A binder that settles on the exposed face of a β-sheet has to meet a chemically mixed surface. Nonpolar side chains lie next to charged ones, and covering the former risks stripping water from the latter without offering anything in return. The site examined here, formed by strands and neighbouring loops of a VOC domain-containing protein from Gammaproteobacteria, posed this problem to a minibinder of 69 residues. Nothing was measured in the laboratory: all structures and all effects on binding were computed.

The target had the sequence: MFSLDSIVLYVEDVQRSMAFYAKAFNCEPKLLSPTFAALDFASNVKITLKQTDALTPASTVKGGGTELSIPVTDKEMLDSLFDKWSQQGVEFAQEREESVYGINFVAIDPDGHRIRIFS

The starting binder had the sequence: GKEQPEGYEQVMRIDRPISSGWESIEEVFESAKLEVRHDLGVNADNFRYDYEEDEEGEYIIVYVFKEIN

Modelled complex:
């Protein structure tokens, strides 16, 4: 069994991504250096942002290949969040879809990292 | 600059913007350890940490020292 120290999201522009997550999650990201920031909305894992062209070792792979999958308490909370993010101009890979199993939507961050909200 | 402790060598320098809002030097050091683990791929508790503010008051400069063996 392993413990994750952190998850590092590759981003083109750390300040832009900080602004996105701060607004979307009503949180206070902390800039650690011009190319490195920490997000504070997840309680069970450290999520960080690293500028893609500042990675050590260097990477030819850009950001956008991830999905953060986040449960919320109920449909009312999900609907409220969808409305909030829609008003903020957030791009969606999938708008709200409801089935007998529940409801979910998928948002896209500035680098194409996906955020699935489900209930 | 900070004097290098006798028997140690500097292996990393980490500049933290003061504008990021730090509650304590302990918080700064914990953030530096995260970067040490990420960039060097090592146990960050194996190093000695010290700090100073830059002359312009824009950064907390964290110095990371390794014991010479």

The starting design could not be placed on the target with confidence. Each candidate carried one substitution, made in the best design so far and judged against it.

The binder was first altered by L34V, and its predicted grip on the target was thereby loosened. Position 34 lay in the binder's first helix, where valine offered a shorter, β-branched side chain that generally suits a helix less well than leucine. Neither design had a reliable pose, so the decline could not be traced to a contact. Leu34 was kept.

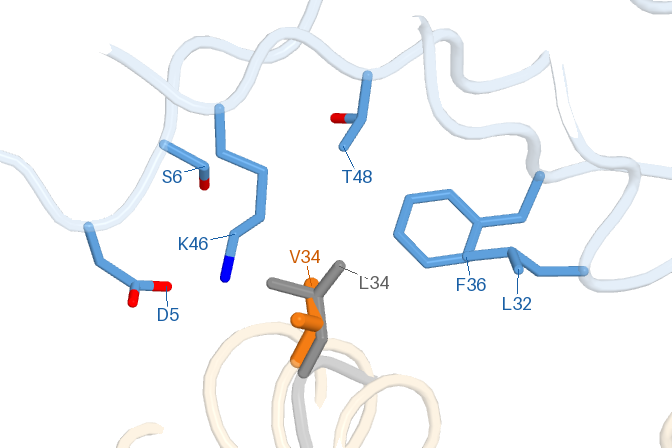
The L34V substitution near target Leu32, Phe36 and Lys46, with the old side chain in gray, the new one in orange and the target's residues in blue. In every panel, a dashed line is a polar contact in that particular model; the description keeps to bonds found in a majority of the models.

When S20I was put into the binder, predicted affinity fell. A small hydroxyl-bearing residue in a loop had given way to a bulkier hydrocarbon with no capacity for side-chain hydrogen bonding. The binder's placement remained uncertain, leaving the cause open, and Ser20 stayed.

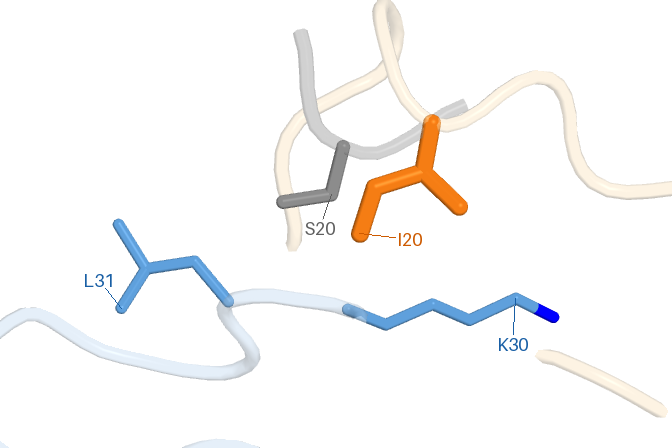
The S20I substitution, shown with target Lys30 and Leu31.

L34A likely disfavored complex formation, according to the prediction. Alanine is well suited to a helix, so helix preference alone could not account for both results at this position. Valine and alanine both offer less nonpolar surface than leucine, which suggested that size mattered, although no dependable pose was available to support the inference.

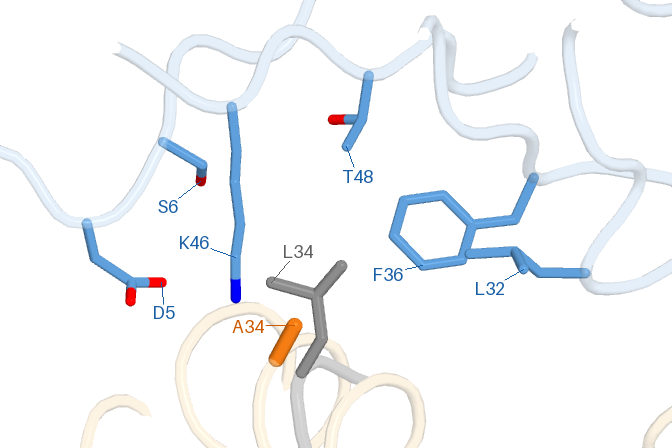
The L34A substitution, shown with target Leu32, Phe36 and Lys46.

With R37N present, the binder's hold on the target was expected to loosen. The substitution exchanged a long, positively charged side chain on the first helix for a short neutral amide. No interface could be assigned with confidence before or after, and the candidate was set aside.

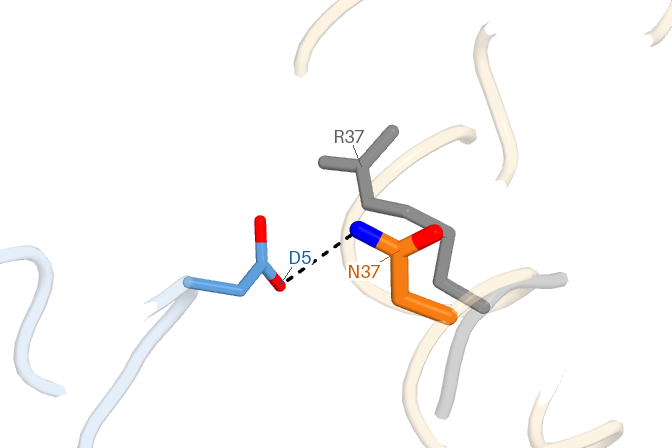
The R37N substitution, shown with target Asp5.

The binder was next altered by R37Y, which loosened its modelled grip. Tyrosine restored much of the bulk that asparagine lacked, but it too was uncharged. This hinted at a role for the positive charge of Arg37, though the pose was still unresolved. The starting sequence remained the best design so far.

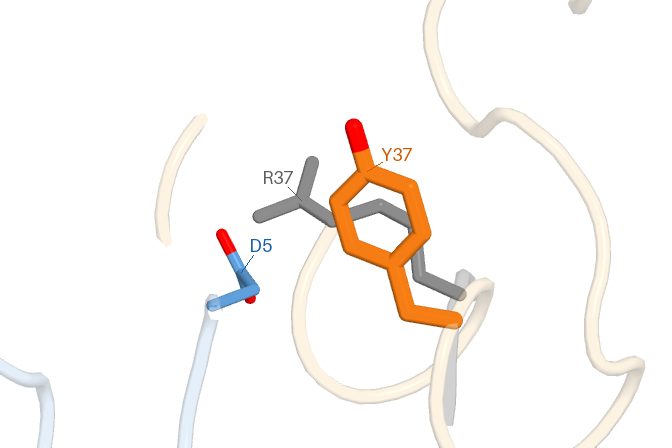
The R37Y substitution, shown with target Asp5.

When H38V was introduced, predicted affinity rose. The binder now adopted a well-defined pose, in which Val38 of its first helix rested against Val8 and Phe36 on the target's strands. A compact hydrocarbon plausibly suited this nonpolar patch better than histidine, whose ring nitrogens need polar partners when buried. The substitution was carried forward, and later candidates could be read against a defined interface.

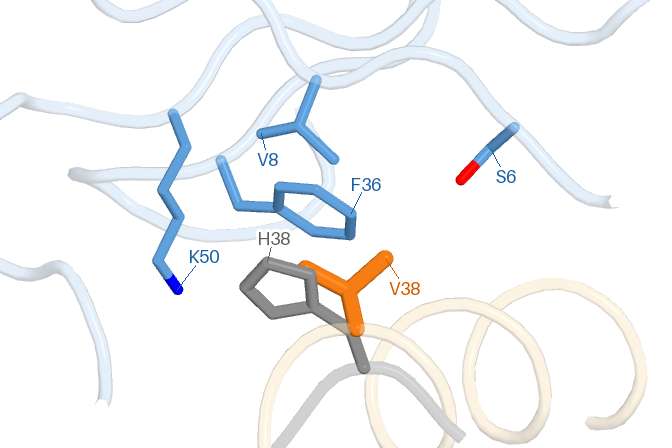
The H38V substitution, shown with target Ser6, Val8, Phe36 and Lys50.

E27I was predicted to disfavor complex formation strongly. Glu27, in the binder's first helix, had formed a salt bridge with target Lys30, and with isoleucine in its place the complex no longer had a trustworthy pose. A hydrocarbon cannot compensate the charge of a lysine, so the loss of that pairing was a reasonable explanation. Glu27 was retained.

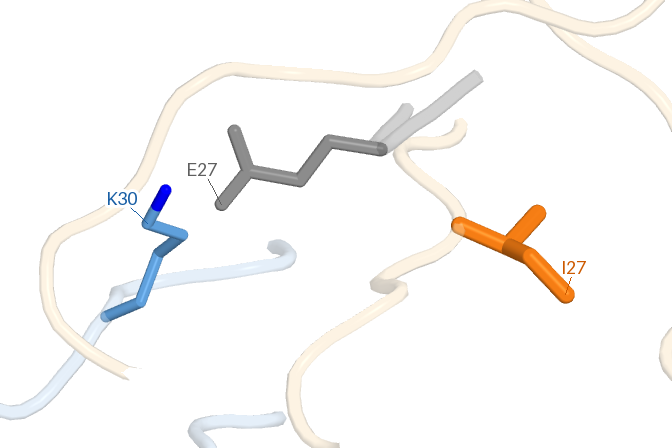
The E27I variant laid onto the earlier design's pose, shown with target Lys30.

Provided F47L was present, the binder's hold was expected to tighten. Position 47 lay in a binder loop, and neither phenylalanine nor leucine made persistent contact with the target, so the contacts did not explain the gain. An effect on the binder's own packing was possible but not demonstrated. Leu47 joined Val38 in the best design so far.

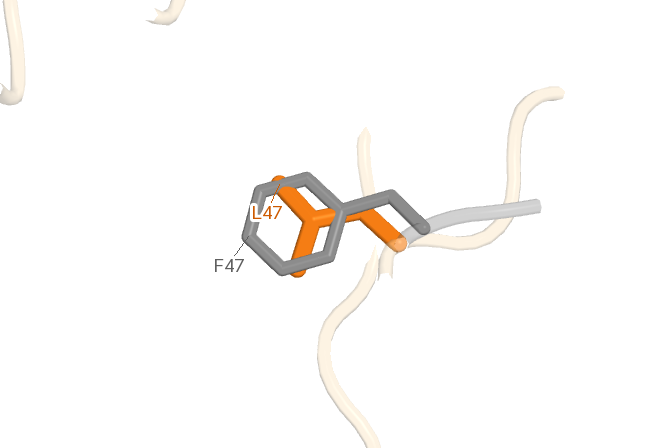
The F47L substitution, with no target residue close enough to be drawn.

The binder was then altered by S20D, and its predicted grip was greatly loosened. Binder Ser20 had lain against target Lys30 and formed a hydrogen bond to the backbone of target Leu31, whereas the aspartate variant could not be placed reliably. A nearby lysine was evidently not enough to make an acid welcome. The carboxylate, larger than a hydroxyl and costlier to remove from water, may have been unable to reproduce the backbone interaction.

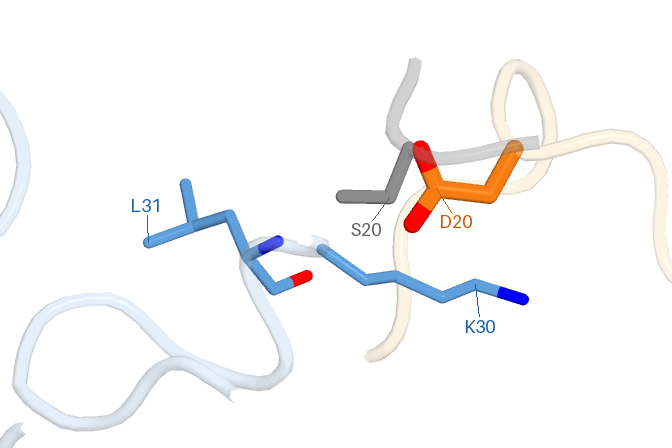
The S20D substitution, shown with target Lys30 and Leu31.

When S20A was put into the binder, computed affinity fell sharply. Ala20 still rested against target Lys30, but the hydrogen bond to the backbone of target Leu31 was gone. Since alanine is essentially serine without its hydroxyl, this comparison pointed to that group as the valuable feature. The same reading fitted the results with isoleucine and aspartate, and Ser20 was kept.

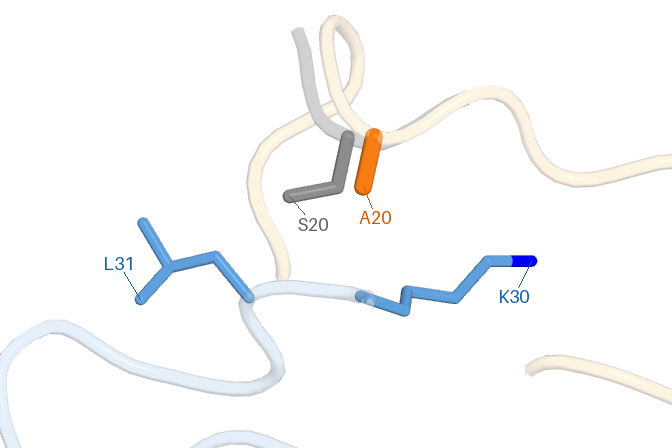
The S20A substitution, shown with target Lys30 and Leu31.

R37Y, now tested in the design carrying Val38 and Leu47, was predicted to disfavor complex formation markedly. Here binder Arg37 had lain along Asp5, in a target loop, and formed a salt bridge with it. With tyrosine, the pose became uncertain. An aromatic ring could supply surface but no countercharge, which supported the earlier suggestion that this position needed a cation.

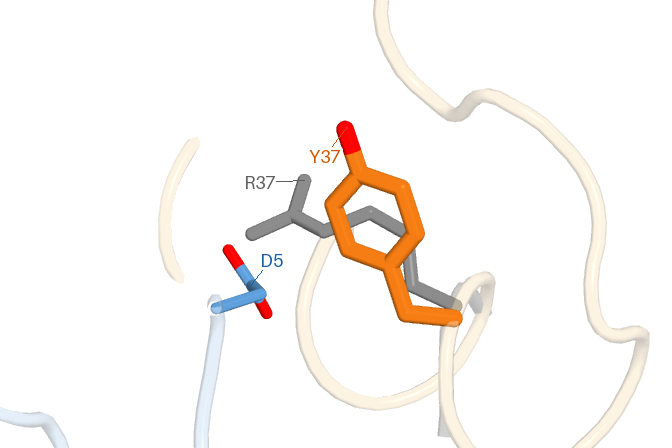
The R37Y substitution in the design carrying Val38 and Leu47, shown with target Asp5.

With E27L present, the binder's hold was expected to loosen severely. The salt bridge from binder Glu27 to target Lys30 was again removed, and again no reliable pose remained. Leucine is more comfortable in a helix than isoleucine, yet both fared badly, so the missing carboxylate was a likelier cause than β-branching. The candidate was discarded.

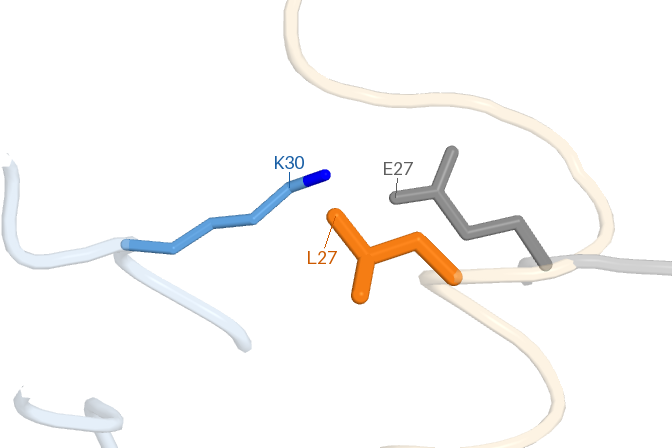
The E27L variant laid onto the earlier design's pose, shown with target Lys30.

Altering the binder by R37E loosened its predicted grip considerably. The charge reversal replaced the partner of target Asp5 with a group that would be expected to repel it, and the binder lost its defined placement. Asparagine, tyrosine and glutamate differed widely in shape but all lacked a positive charge, the simplest explanation for their shared decline. Arg37 remained.

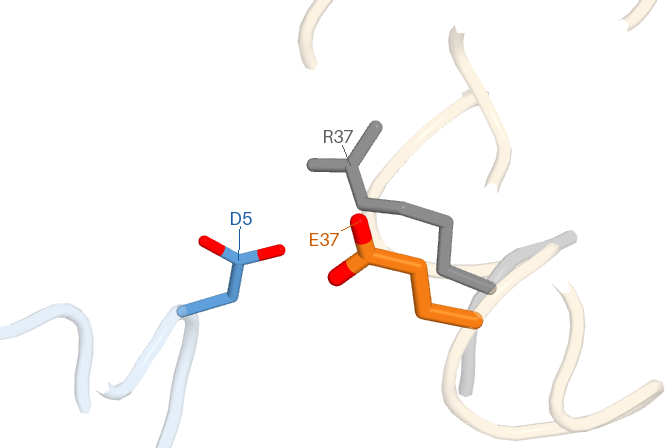
The R37E substitution, shown with target Asp5.

When S31D was introduced, predicted affinity rose substantially. Ser31, in the binder's first helix, had only grazed target Leu32. Asp31 packed against that residue and formed a salt bridge with target Lys30, which was also paired with binder Glu27 one helical turn away. The neighbouring contacts shifted as well. Binder Arg16 lost both its packing on target Leu32 and its hydrogen bond to that residue's backbone, and its positive charge now lay close to Lys30, while binder Ser20 ceased to pack against the lysine. The new charge pairing and closer fit apparently outweighed these costs, and Asp31 was carried forward.

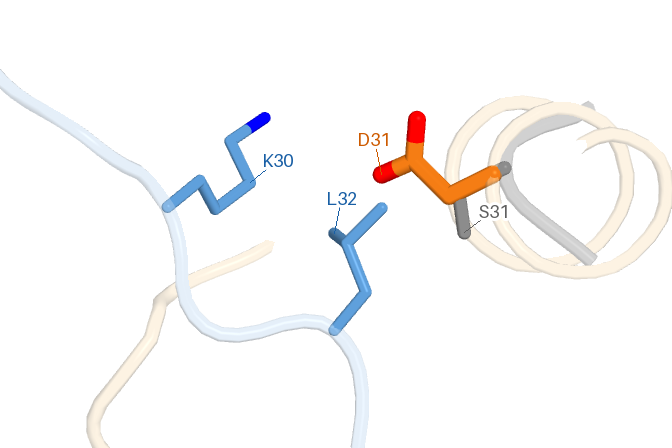
The S31D substitution, shown with target Lys30 and Leu32.

D39K was predicted to disfavor complex formation heavily. Asp39, on the binder's first helix, had formed a salt bridge with Lys50 on a target strand, and the lysine variant yielded no dependable pose. The substitution probably turned an attraction into a repulsion, and it was not retained.

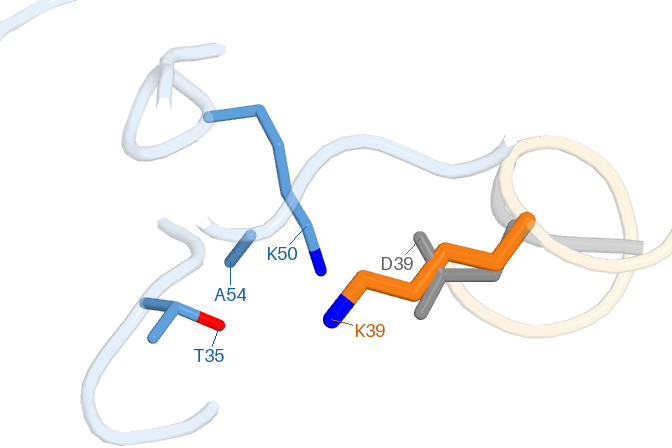
The D39K variant laid onto the earlier design's pose, shown with target Thr35, Lys50 and Ala54.

Provided V38W was present, the binder's hold was expected to loosen greatly. Binder Val38 had fitted against target Val8 and Phe36, but with tryptophan the complex could no longer be modelled with confidence. Nonpolar character alone was therefore insufficient, and the indole ring was probably too large for the space between helix and sheet. Together with the result for histidine, this suggested a preference for a small aliphatic residue, and Val38 stayed.

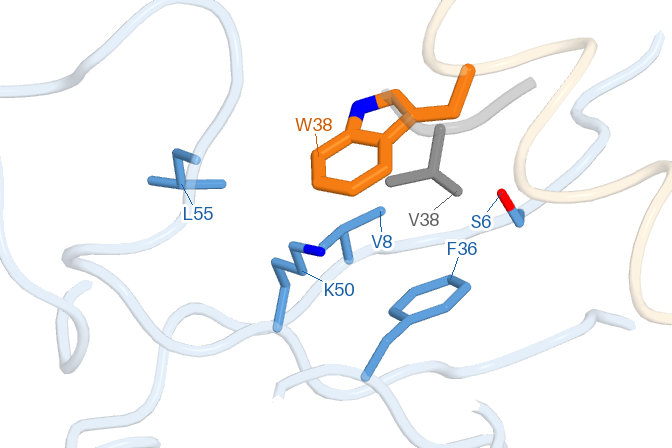
The V38W substitution, shown with target Val8, Phe36, Lys50 and Leu55.

The binder was altered by D39Y, and its modelled grip was thereby loosened. Tyr39 gave up the salt bridge with target Lys50 and instead reached Thr56 in a target loop, packing against it and forming a hydrogen bond. These interactions apparently did not repay the loss. The penalty was milder than with lysine, as would be expected if removing the attraction cost less than reversing it. Asp39 was kept.

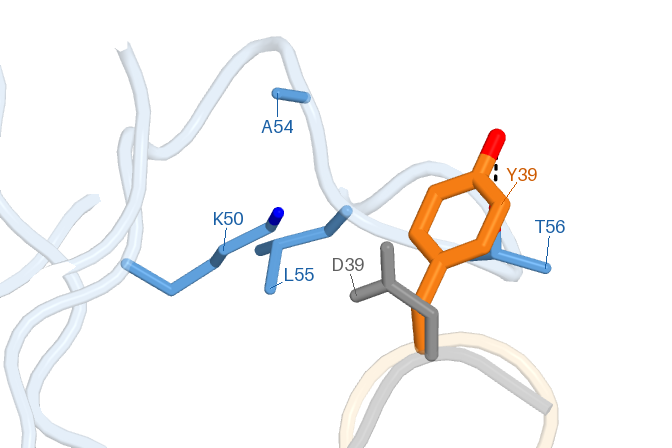
The D39Y substitution, shown with target Lys50, Ala54, Leu55 and Thr56.

When R16P was put into the binder, predicted affinity held at about the same level. Arg16, in the binder's first strand, had placed a like charge near target Lys30; proline removed that charge and only brushed target Leu32. Binder Ser20 and Trp22 now packed against Lys30, and the backbone of binder Gly21 formed a hydrogen bond to it. The contacts did not explain why these apparent gains brought no benefit, although proline's constraint on a strand may have offset them. The substitution was not adopted.

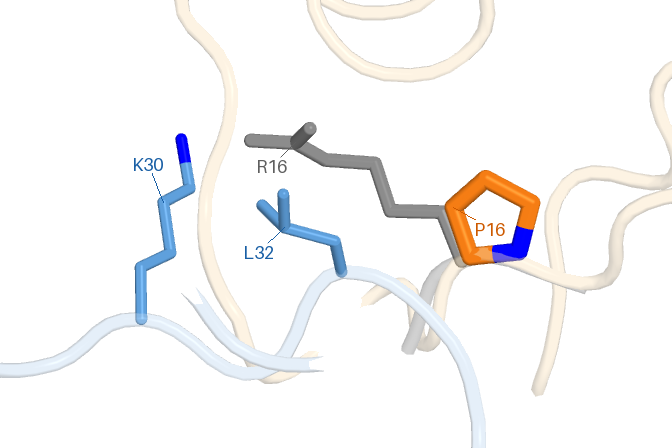
The R16P substitution, shown with target Lys30 and Leu32.

The best design overall thus combined H38V, F47L and S31D. It was predicted to bind far better than the starting design, and its interface was modelled with confidence.

Its sequence was: GKEQPEGYEQVMRIDRPISSGWESIEEVFEDAKLEVRVDLGVNADNLRYDYEEDEEGEYIIVYVFKEIN

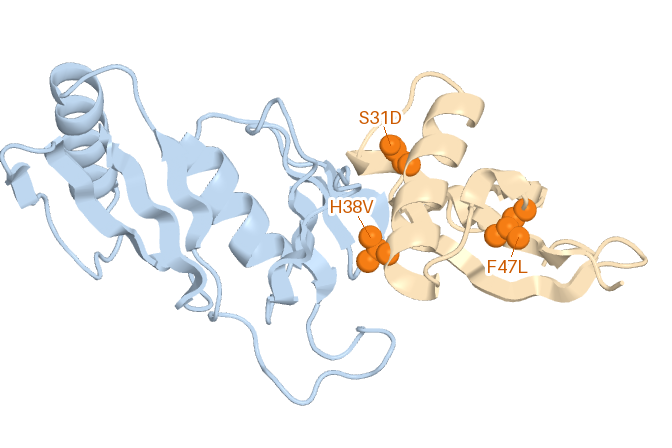
The final complex, with the target in pale blue, the binder in pale orange and the side chains that differ from the start as orange spheres.

For this target, the predictions favored a helix that laid a modest nonpolar patch on the sheet and answered the surrounding charges. At the centre, binder position 38 called for a compact hydrophobic residue, valine, against target Val8 and Phe36. Binder Leu34 packed on target Phe36 and Lys46, although the evidence against shortening it came only from designs of uncertain pose. Around this patch, the predictions favored acids at binder positions 27 and 31 for target Lys30, an acid at position 39 for target Lys50, and arginine at position 37 for target Asp5, despite its proximity to target Lys46. Binder Glu35 also paired with Lys50 while contacting target Ser33 and Phe36, and binder Pro17 rested on target Leu31, but neither was varied.

Outside the helix, the preferred residues were serine at binder position 20, with its hydroxyl bonded to the backbone of target Leu31, and leucine at position 47, for reasons the interface did not reveal. Position 16 tolerated proline without gain. The changes to avoid, on these predictions, were a bulky ring at position 38, loss of the hydroxyl at position 20, and any substitution that neutralized or reversed the charges at positions 27, 37 and 39, even where it offered new contacts in exchange.